A binder for this target, a DUF1573 domain-containing protein, must grip a patch of strands and loops where nonpolar side chains lie among polar and charged ones. The chemical problem is to cover the greasy surface while giving partners to the polar groups that lose their water.

Target sequence: MKKVFFAVGLVAALAFTSCKDNASDKVKGENVEMAATRDADATVFPTMEFEEKAYDFGNIARGTAVEHVFKFKNTGKAPLVIVDATSTCGCTVPSYPKDPIQPGETGELLVKYNGSGLNAVTKIVTVKANTEKGSETVKITAFVQSAEGPAVNG

The starting binder is a nanobody: QVQLQESGGGLVQAGGSLRLSCAASGRTDSTIFEGWFRQAPGKEREFVAAVLVDIGKTYNADSVKGRFTISRDNAKNTVSLQMNSLKPEDTAVYYCAAGTSDDADEKNYKYWGQGTQVTVSS

The two are predicted to dock like this:
């Protein structure tokens, strides 16, 4: 007979009480299954499919505001929710739909650039959404000409 | 830290060609733009050419368009400037530069080489 077995009454009483006292034991059964079920439901994702993920404005005069619309479609089976869109600086301002985009519907991401850089520029816009990856990116490029600033002299 | 070393400068007759190279060593950050600037005596430093590293798109100043070609060798981590049909006006110190900013404005280039002299005689 093992000494562990002689502590059975004490271990069983403690195990019985410990199973009830242990917050992880109280949580482990149904909460783990409910969490797993919740995670399984979360694996049904929308898909944000852009027509193009890069746009080139070409040559622009410094200080000239330009904008482009990136069109996308929800090709997934769940509603697409965009929670945020950000850029690397305040010189580039993204604007996105606030309402859910249903499966098969389209949306537009408006990207405004204020022309504040000089020479070659690239700006990345990150769209945070409920897709499997959690985010998508688009890029703009331009060449900002120094000789044609807002002043009339050049 | 990225360290840049130019090579390939020298004296050449008008109409000739030179190829500048810029070797990058050290590192931690990915560069976004790599390029060349030049400064002639008594003038401000000016943009010559740049490459957007991730997609290979290149840019040239109007004054060198059609004559200078920037290229990047990713395996050697070098950027080069092929200069053809050289003119006396191309005489300058040429600087290699690299930036981690999404903007190739001269102020946003973080790393600079020491410069290499190019002299074009008439």
């Amino acid at each position: 007979m093992k000494k562990v077995f002689f502590a059975v009454g004490l271990v069983a009483a403690l195990a019985f009480t410990s199973c009830k006292d242990n917050a992880s034991d109280k949580v482990k059964g149904e909460n783990v299954e409910m969490a797993a079920t919740r995670d399984a439901d979360a694996t049904v994702f929308p898909t944000m499919e852009f027509e193009e993920k890069a746009y080139d404005f070409g040559n622009i005069a410094r200080g000239t505001a330009v904008e482009h619309v990136f069109k996308f479609k929800n090709t997934g089976k769940a509603p697409l929710v965009i929670v945020d869109a950000t850029s690397t600086c305040g010189c580039t301002v993204p604007s996105y739909p606030k309402d859910p985009i249903q499966p098969g519907e389209t949306g537009e991401l408006l990207v405004k650039y204020n022309g504040s850089g000089l020479n070659a520029v690239t700006k990345i816009v990150t769209v945070k959404a409920n897709t499997e990856k959690g985010s998508e990116t688009v890029k703009i490029t331009a060449f900002v000409q120094s000789a044609e600033g807002p002043a009339v002299n050049g | 830290q990225v360290q840049l070393q130019e090579s390939g400068g020298g004296l050449v007759q008008a109409g000739g060609s030179l190829r500048l190279s810029c070797a990058a060593s050290g590192r931690t950050d990915s560069t976004i733009f790599e390029g060349w600037f030049r400064q002639a005596p008594g003038k401000e430093r000016e943009f010559v050419a740049a490459v957007l590293v991730d997609i290979g798109k290149t840019y040239n100043a109007d004054s060198v368009k059609g004559r200078f070609t920037i290229s990047r060798d990713n395996a050697k981590n070098t950027v080069s400037l092929q200069m053809n049909s050289l003119k006396p006006e191309d005489t300058a110190v040429y600087y290699c530069a690299a930036g981690t900013s999404d903007d190739a404005d001269e102020k946003n280039y973080k790393y600079w080489g020491q410069g290499t002299q190019v002299t074009v005689s008439s």

Numbering runs sequentially along each chain, without an antibody numbering scheme. All structures here are computed, and every outcome is a prediction from a modeled interface, not a measurement.

## Step 1: D54G

Consider D54G, in the binder's CDR2. Relative to the starting design, predicted affinity is lowered. D54 forms a salt bridge with target K139, whereas the glycine variant has no reliable pose. Losing the charge pair is a plausible cause, though glycine may also loosen the loop. D54 stays.

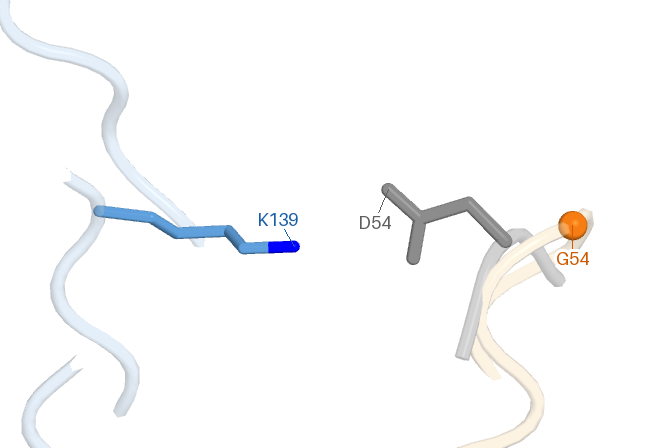
D54G is shown near target K139, with the old side chain gray, the new one orange and target residues blue. Throughout, dashed lines are the polar contacts of just the one model drawn; the text counts only contacts that most of the models share.

## Step 2: D102R

The predicted effect of D102R, in CDR3, is weaker binding. D102 hydrogen-bonds to target T88, pairs its backbone with that of T122, packs against T122 and K123, and forms a salt bridge with K123. The arginine variant cannot be placed with confidence, perhaps because a long, positive side chain now faces the lysine. The swap is dropped.

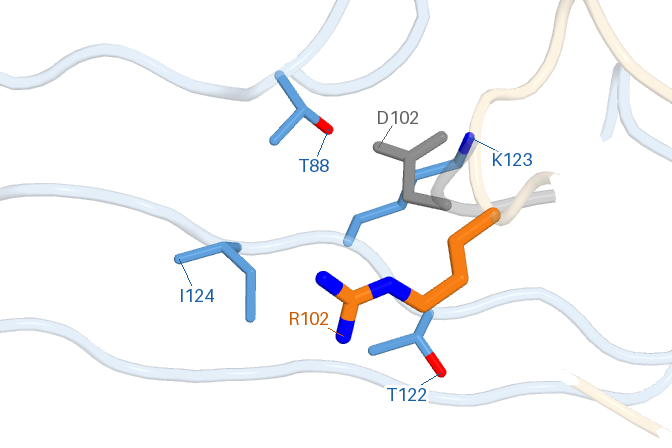
D102R is shown with target T88, T122, K123 and I124.

## Step 3: G99T and T100E

The variant carrying G99T and T100E has higher predicted affinity and becomes the best design so far. Neither CDR3 position holds a steady contact with the target, before or after. Nearby, however, binder A104 gains a backbone hydrogen bond to target N119. The swaps may settle the loop into a better shape, but their contributions cannot be separated.

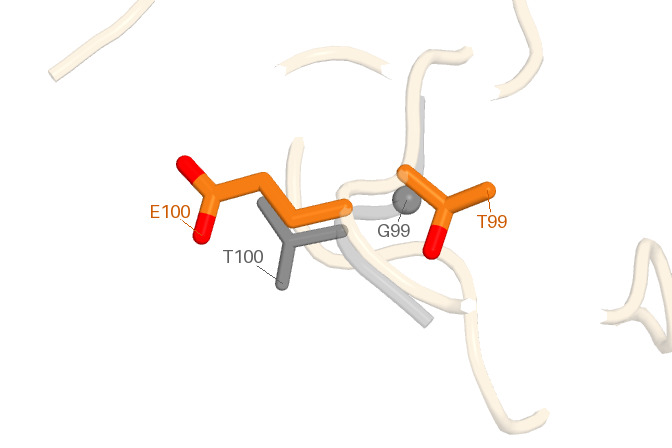
G99T and T100E are shown, with no target residue close enough to draw.

## Step 4: Y59E

Y59E is predicted to weaken binding relative to the best design so far. In CDR2, Y59 rests against target A120 and F143, and glutamate still reaches both. The difference probably lies in the kind of contact, since a broad aromatic ring covers these nonpolar residues better than a slender, charged side chain. Tyrosine is kept.

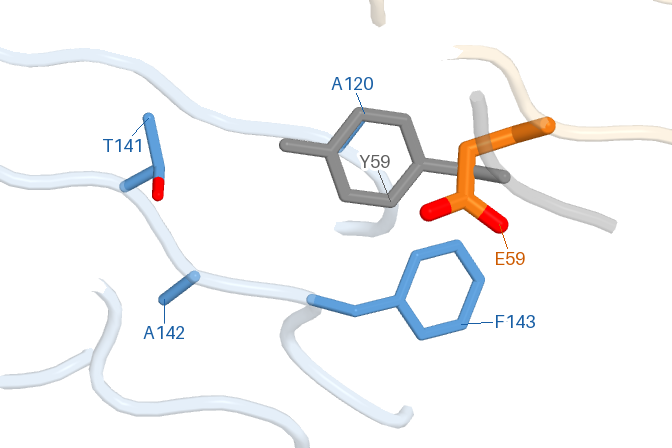
Y59E is shown with target A120, T141, A142 and F143.

## Step 5: D103V

Consider D103V, in CDR3. Predicted affinity is raised, and the swap is carried forward. Aspartate lies against target V121 without a salt bridge; valine keeps that contact and also touches G117. A carboxylate is costly to strip of water, so a small hydrophobic side chain probably suits this nonpolar spot better.

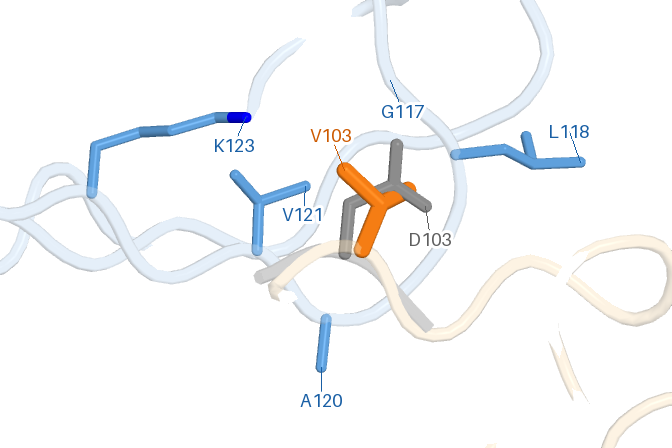
D103V is shown with target G117, L118, A120, V121 and K123.

## Step 6: F33L

The expected effect of F33L is much weaker binding. F33, in CDR1, lies across target A120, V121 and T122, while the leucine variant finds no dependable pose. Leucine is also hydrophobic, which suggests that the ring's size and flat shape matter. F33 remains.

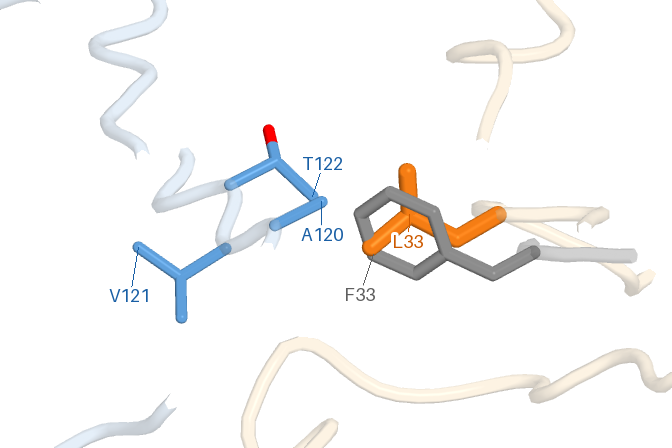
F33L is shown with target A120, V121 and T122.

## Step 7: Y59T

With Y59T, predicted affinity is far lower than for the best design so far. The tyrosine's packing against target A120 and F143 gives way to an uncertain pose. Threonine may be too short to reach where even glutamate could. Both replacements point to a need for the large ring, which stays.

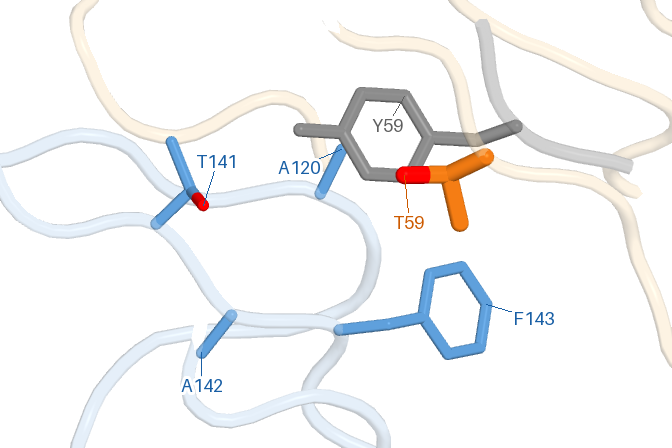
Y59T is shown with target A120, T141, A142 and F143.

## Step 8: F33L and D102P

Together, F33L and D102P are predicted to weaken binding greatly and are discarded. Both original residues engage the target strand around T122, and the variant yields no trustworthy pose. Proline lacks a backbone NH and a charge to pair with target K123. However, F33L alone already causes a large predicted loss, so proline's share is unknown.

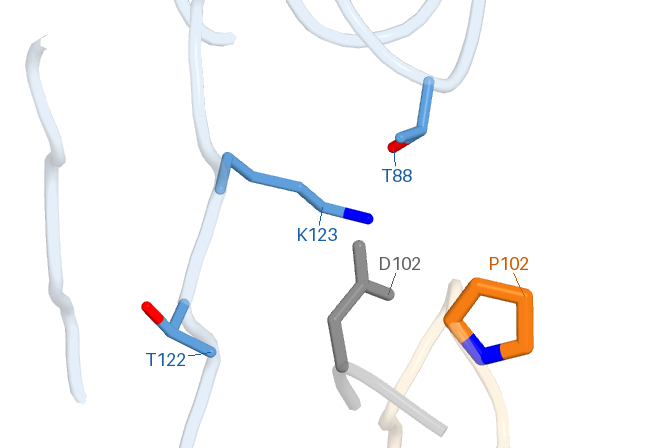
D102P is shown with target T88, T122 and K123, with the variant laid onto the earlier design's pose.

## Step 9: F33I

Consider F33I. Computed affinity falls sharply, and the swap is rejected. In place of phenylalanine's contacts with target A120, V121 and T122, there is again no convincing pose. Leucine and isoleucine branch differently yet fare alike, suggesting that neither replaces the ring's flat face.

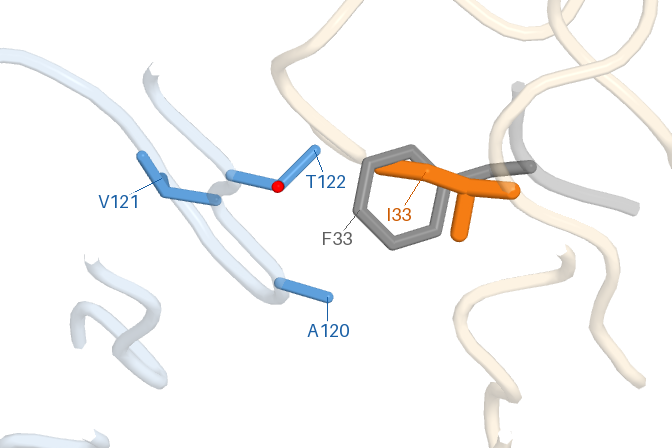
F33I is shown with target A120, V121 and T122.

## Step 10: Y109F

The predicted effect of Y109F is stronger binding, and this variant becomes the best design so far. The swap removes a hydroxyl from a CDR3 ring. Neither residue touches the target consistently, so the contacts do not explain the gain.

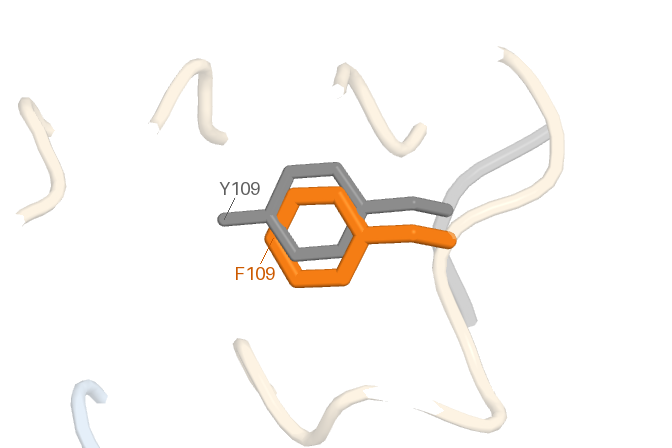
Y109F is shown, with no target residue within drawing range.

## Step 11: K57R and D102T

The variant with K57R and D102T has lower predicted affinity and is set aside. In CDR2, arginine preserves the lysine's packing and salt bridge with target D56. T102 keeps the backbone bond and packing with target T122, but loses the bond to T88 and exchanges packing and a salt bridge with K123 for a hydrogen bond. This makes D102T the likelier cause, although neither swap is tested alone.

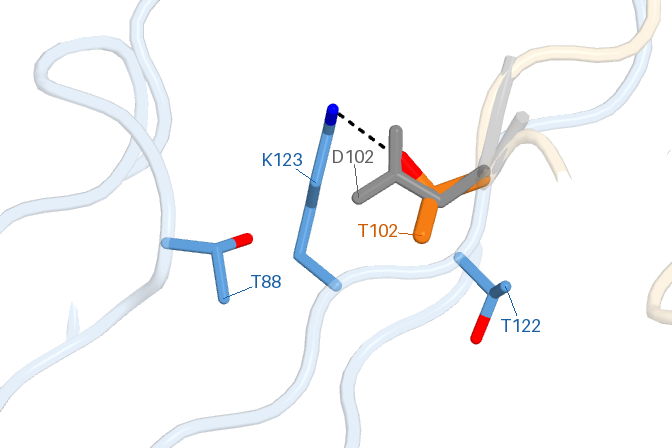
D102T is shown with target T88, T122 and K123.

## Step 12: A104T and D105M

A104T and D105M, both in CDR3, are together predicted to weaken binding greatly, so neither is kept. Like alanine, T104 makes backbone hydrogen bonds with target N119 and A120 and packs against A120; it also adds a hydrogen bond to the A120 backbone. M105 rests on target L118, as aspartate does. These contacts leave the loss unexplained, and either swap could be responsible.

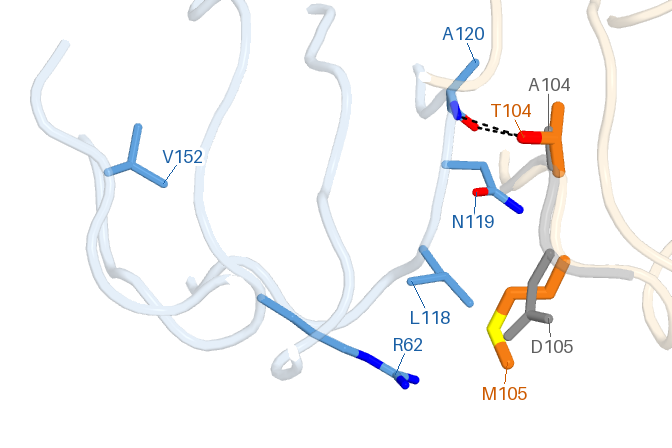
A104T and D105M are shown with target R62, L118, N119, A120 and V152.

## Step 13: E106H

Consider E106H, in CDR3. Predicted affinity is lowered, so glutamate stays. E106 only grazes target N119, and histidine makes no lasting contact. So faint a touch explains little, though removing the negative charge may affect the loop or its attraction to the target.

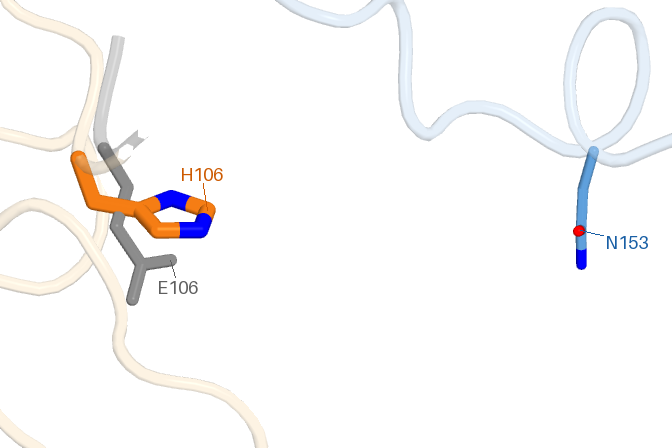
E106H is shown with target N153.

## Step 14: I32M and L52T

The expected effect of I32M with L52T is much weaker binding, and both are dropped. In CDR1, I32 brushes target T122, while methionine brushes T122 and I124. In CDR2, L52 packs against T122, a contact that the shorter, more polar threonine loses. That loss is a reasonable explanation, but the pairing leaves it unproven.

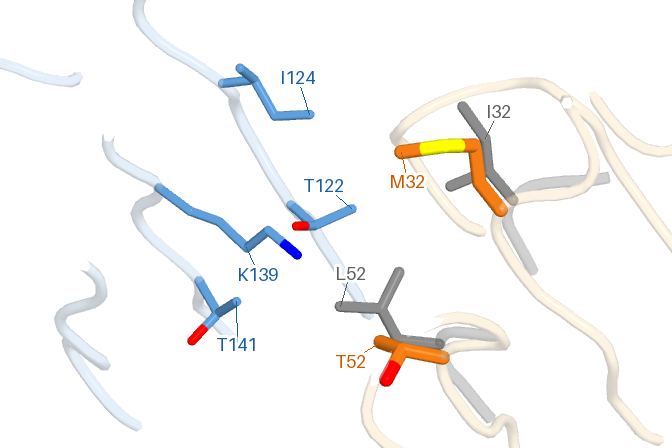
L52T and I32M are shown with target T122, I124, K139 and T141.

## Step 15: I55V and D105E

The variant with I55V and D105E has about the same predicted affinity as the best design so far, which stands. CDR2 position 55 only skims target K139 with either side chain. E105 keeps the packing against target L118 and adds a salt bridge with R62. An exposed charge pair may gain little over contact with water, or the swaps may offset each other.

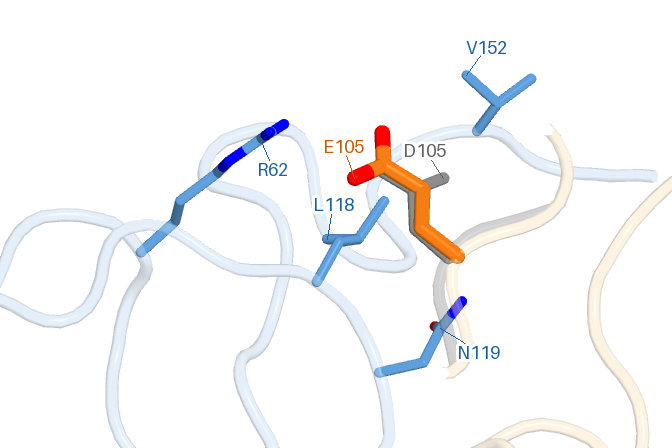
D105E is shown with target R62, L118, N119 and V152.

## What the target wants

The best design overall comes from step 10 and carries G99T, T100E, D103V and Y109F. It is predicted to bind far better than the start, with a confidently modeled interface.

Final sequence: QVQLQESGGGLVQAGGSLRLSCAASGRTDSTIFEGWFRQAPGKEREFVAAVLVDIGKTYNADSVKGRFTISRDNAKNTVSLQMNSLKPEDTAVYYCAATESDVADEKNFKYWGQGTQVTVSS

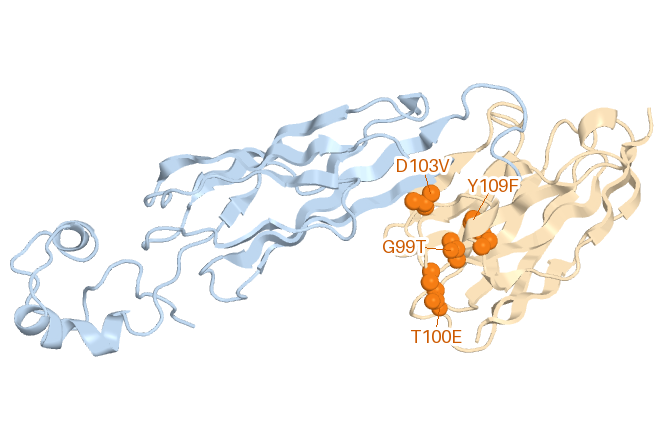
The final complex is shown with the target pale blue, the binder pale orange and side chains that differ from the start as orange spheres.

The predictions favor a binder built around target residues 119 to 123 and F143. They call for aromatic rings at binder positions 33 and 59, a small hydrophobic side chain at 103, and probably leucine at 52. Binder F47 also covers target N119 and F143, though it is never varied. The backbones of binder D102 and A104 fasten CDR3 to the target strand.

Around this core, the models favor binder D54 and D102 opposite target K139 and K123, and retain a positive residue at binder 57 opposite target D56. Binder K107 sits near the like-charged target R62, a possible repulsion that remains untested.

The predictions argue against replacing the rings at 33 and 59 with smaller side chains, giving up the acids at 54, 102 or 106, or combining A104T with D105M. An extra polar contact does not guarantee a predicted gain, while CDR3 swaps away from the interface can bring one.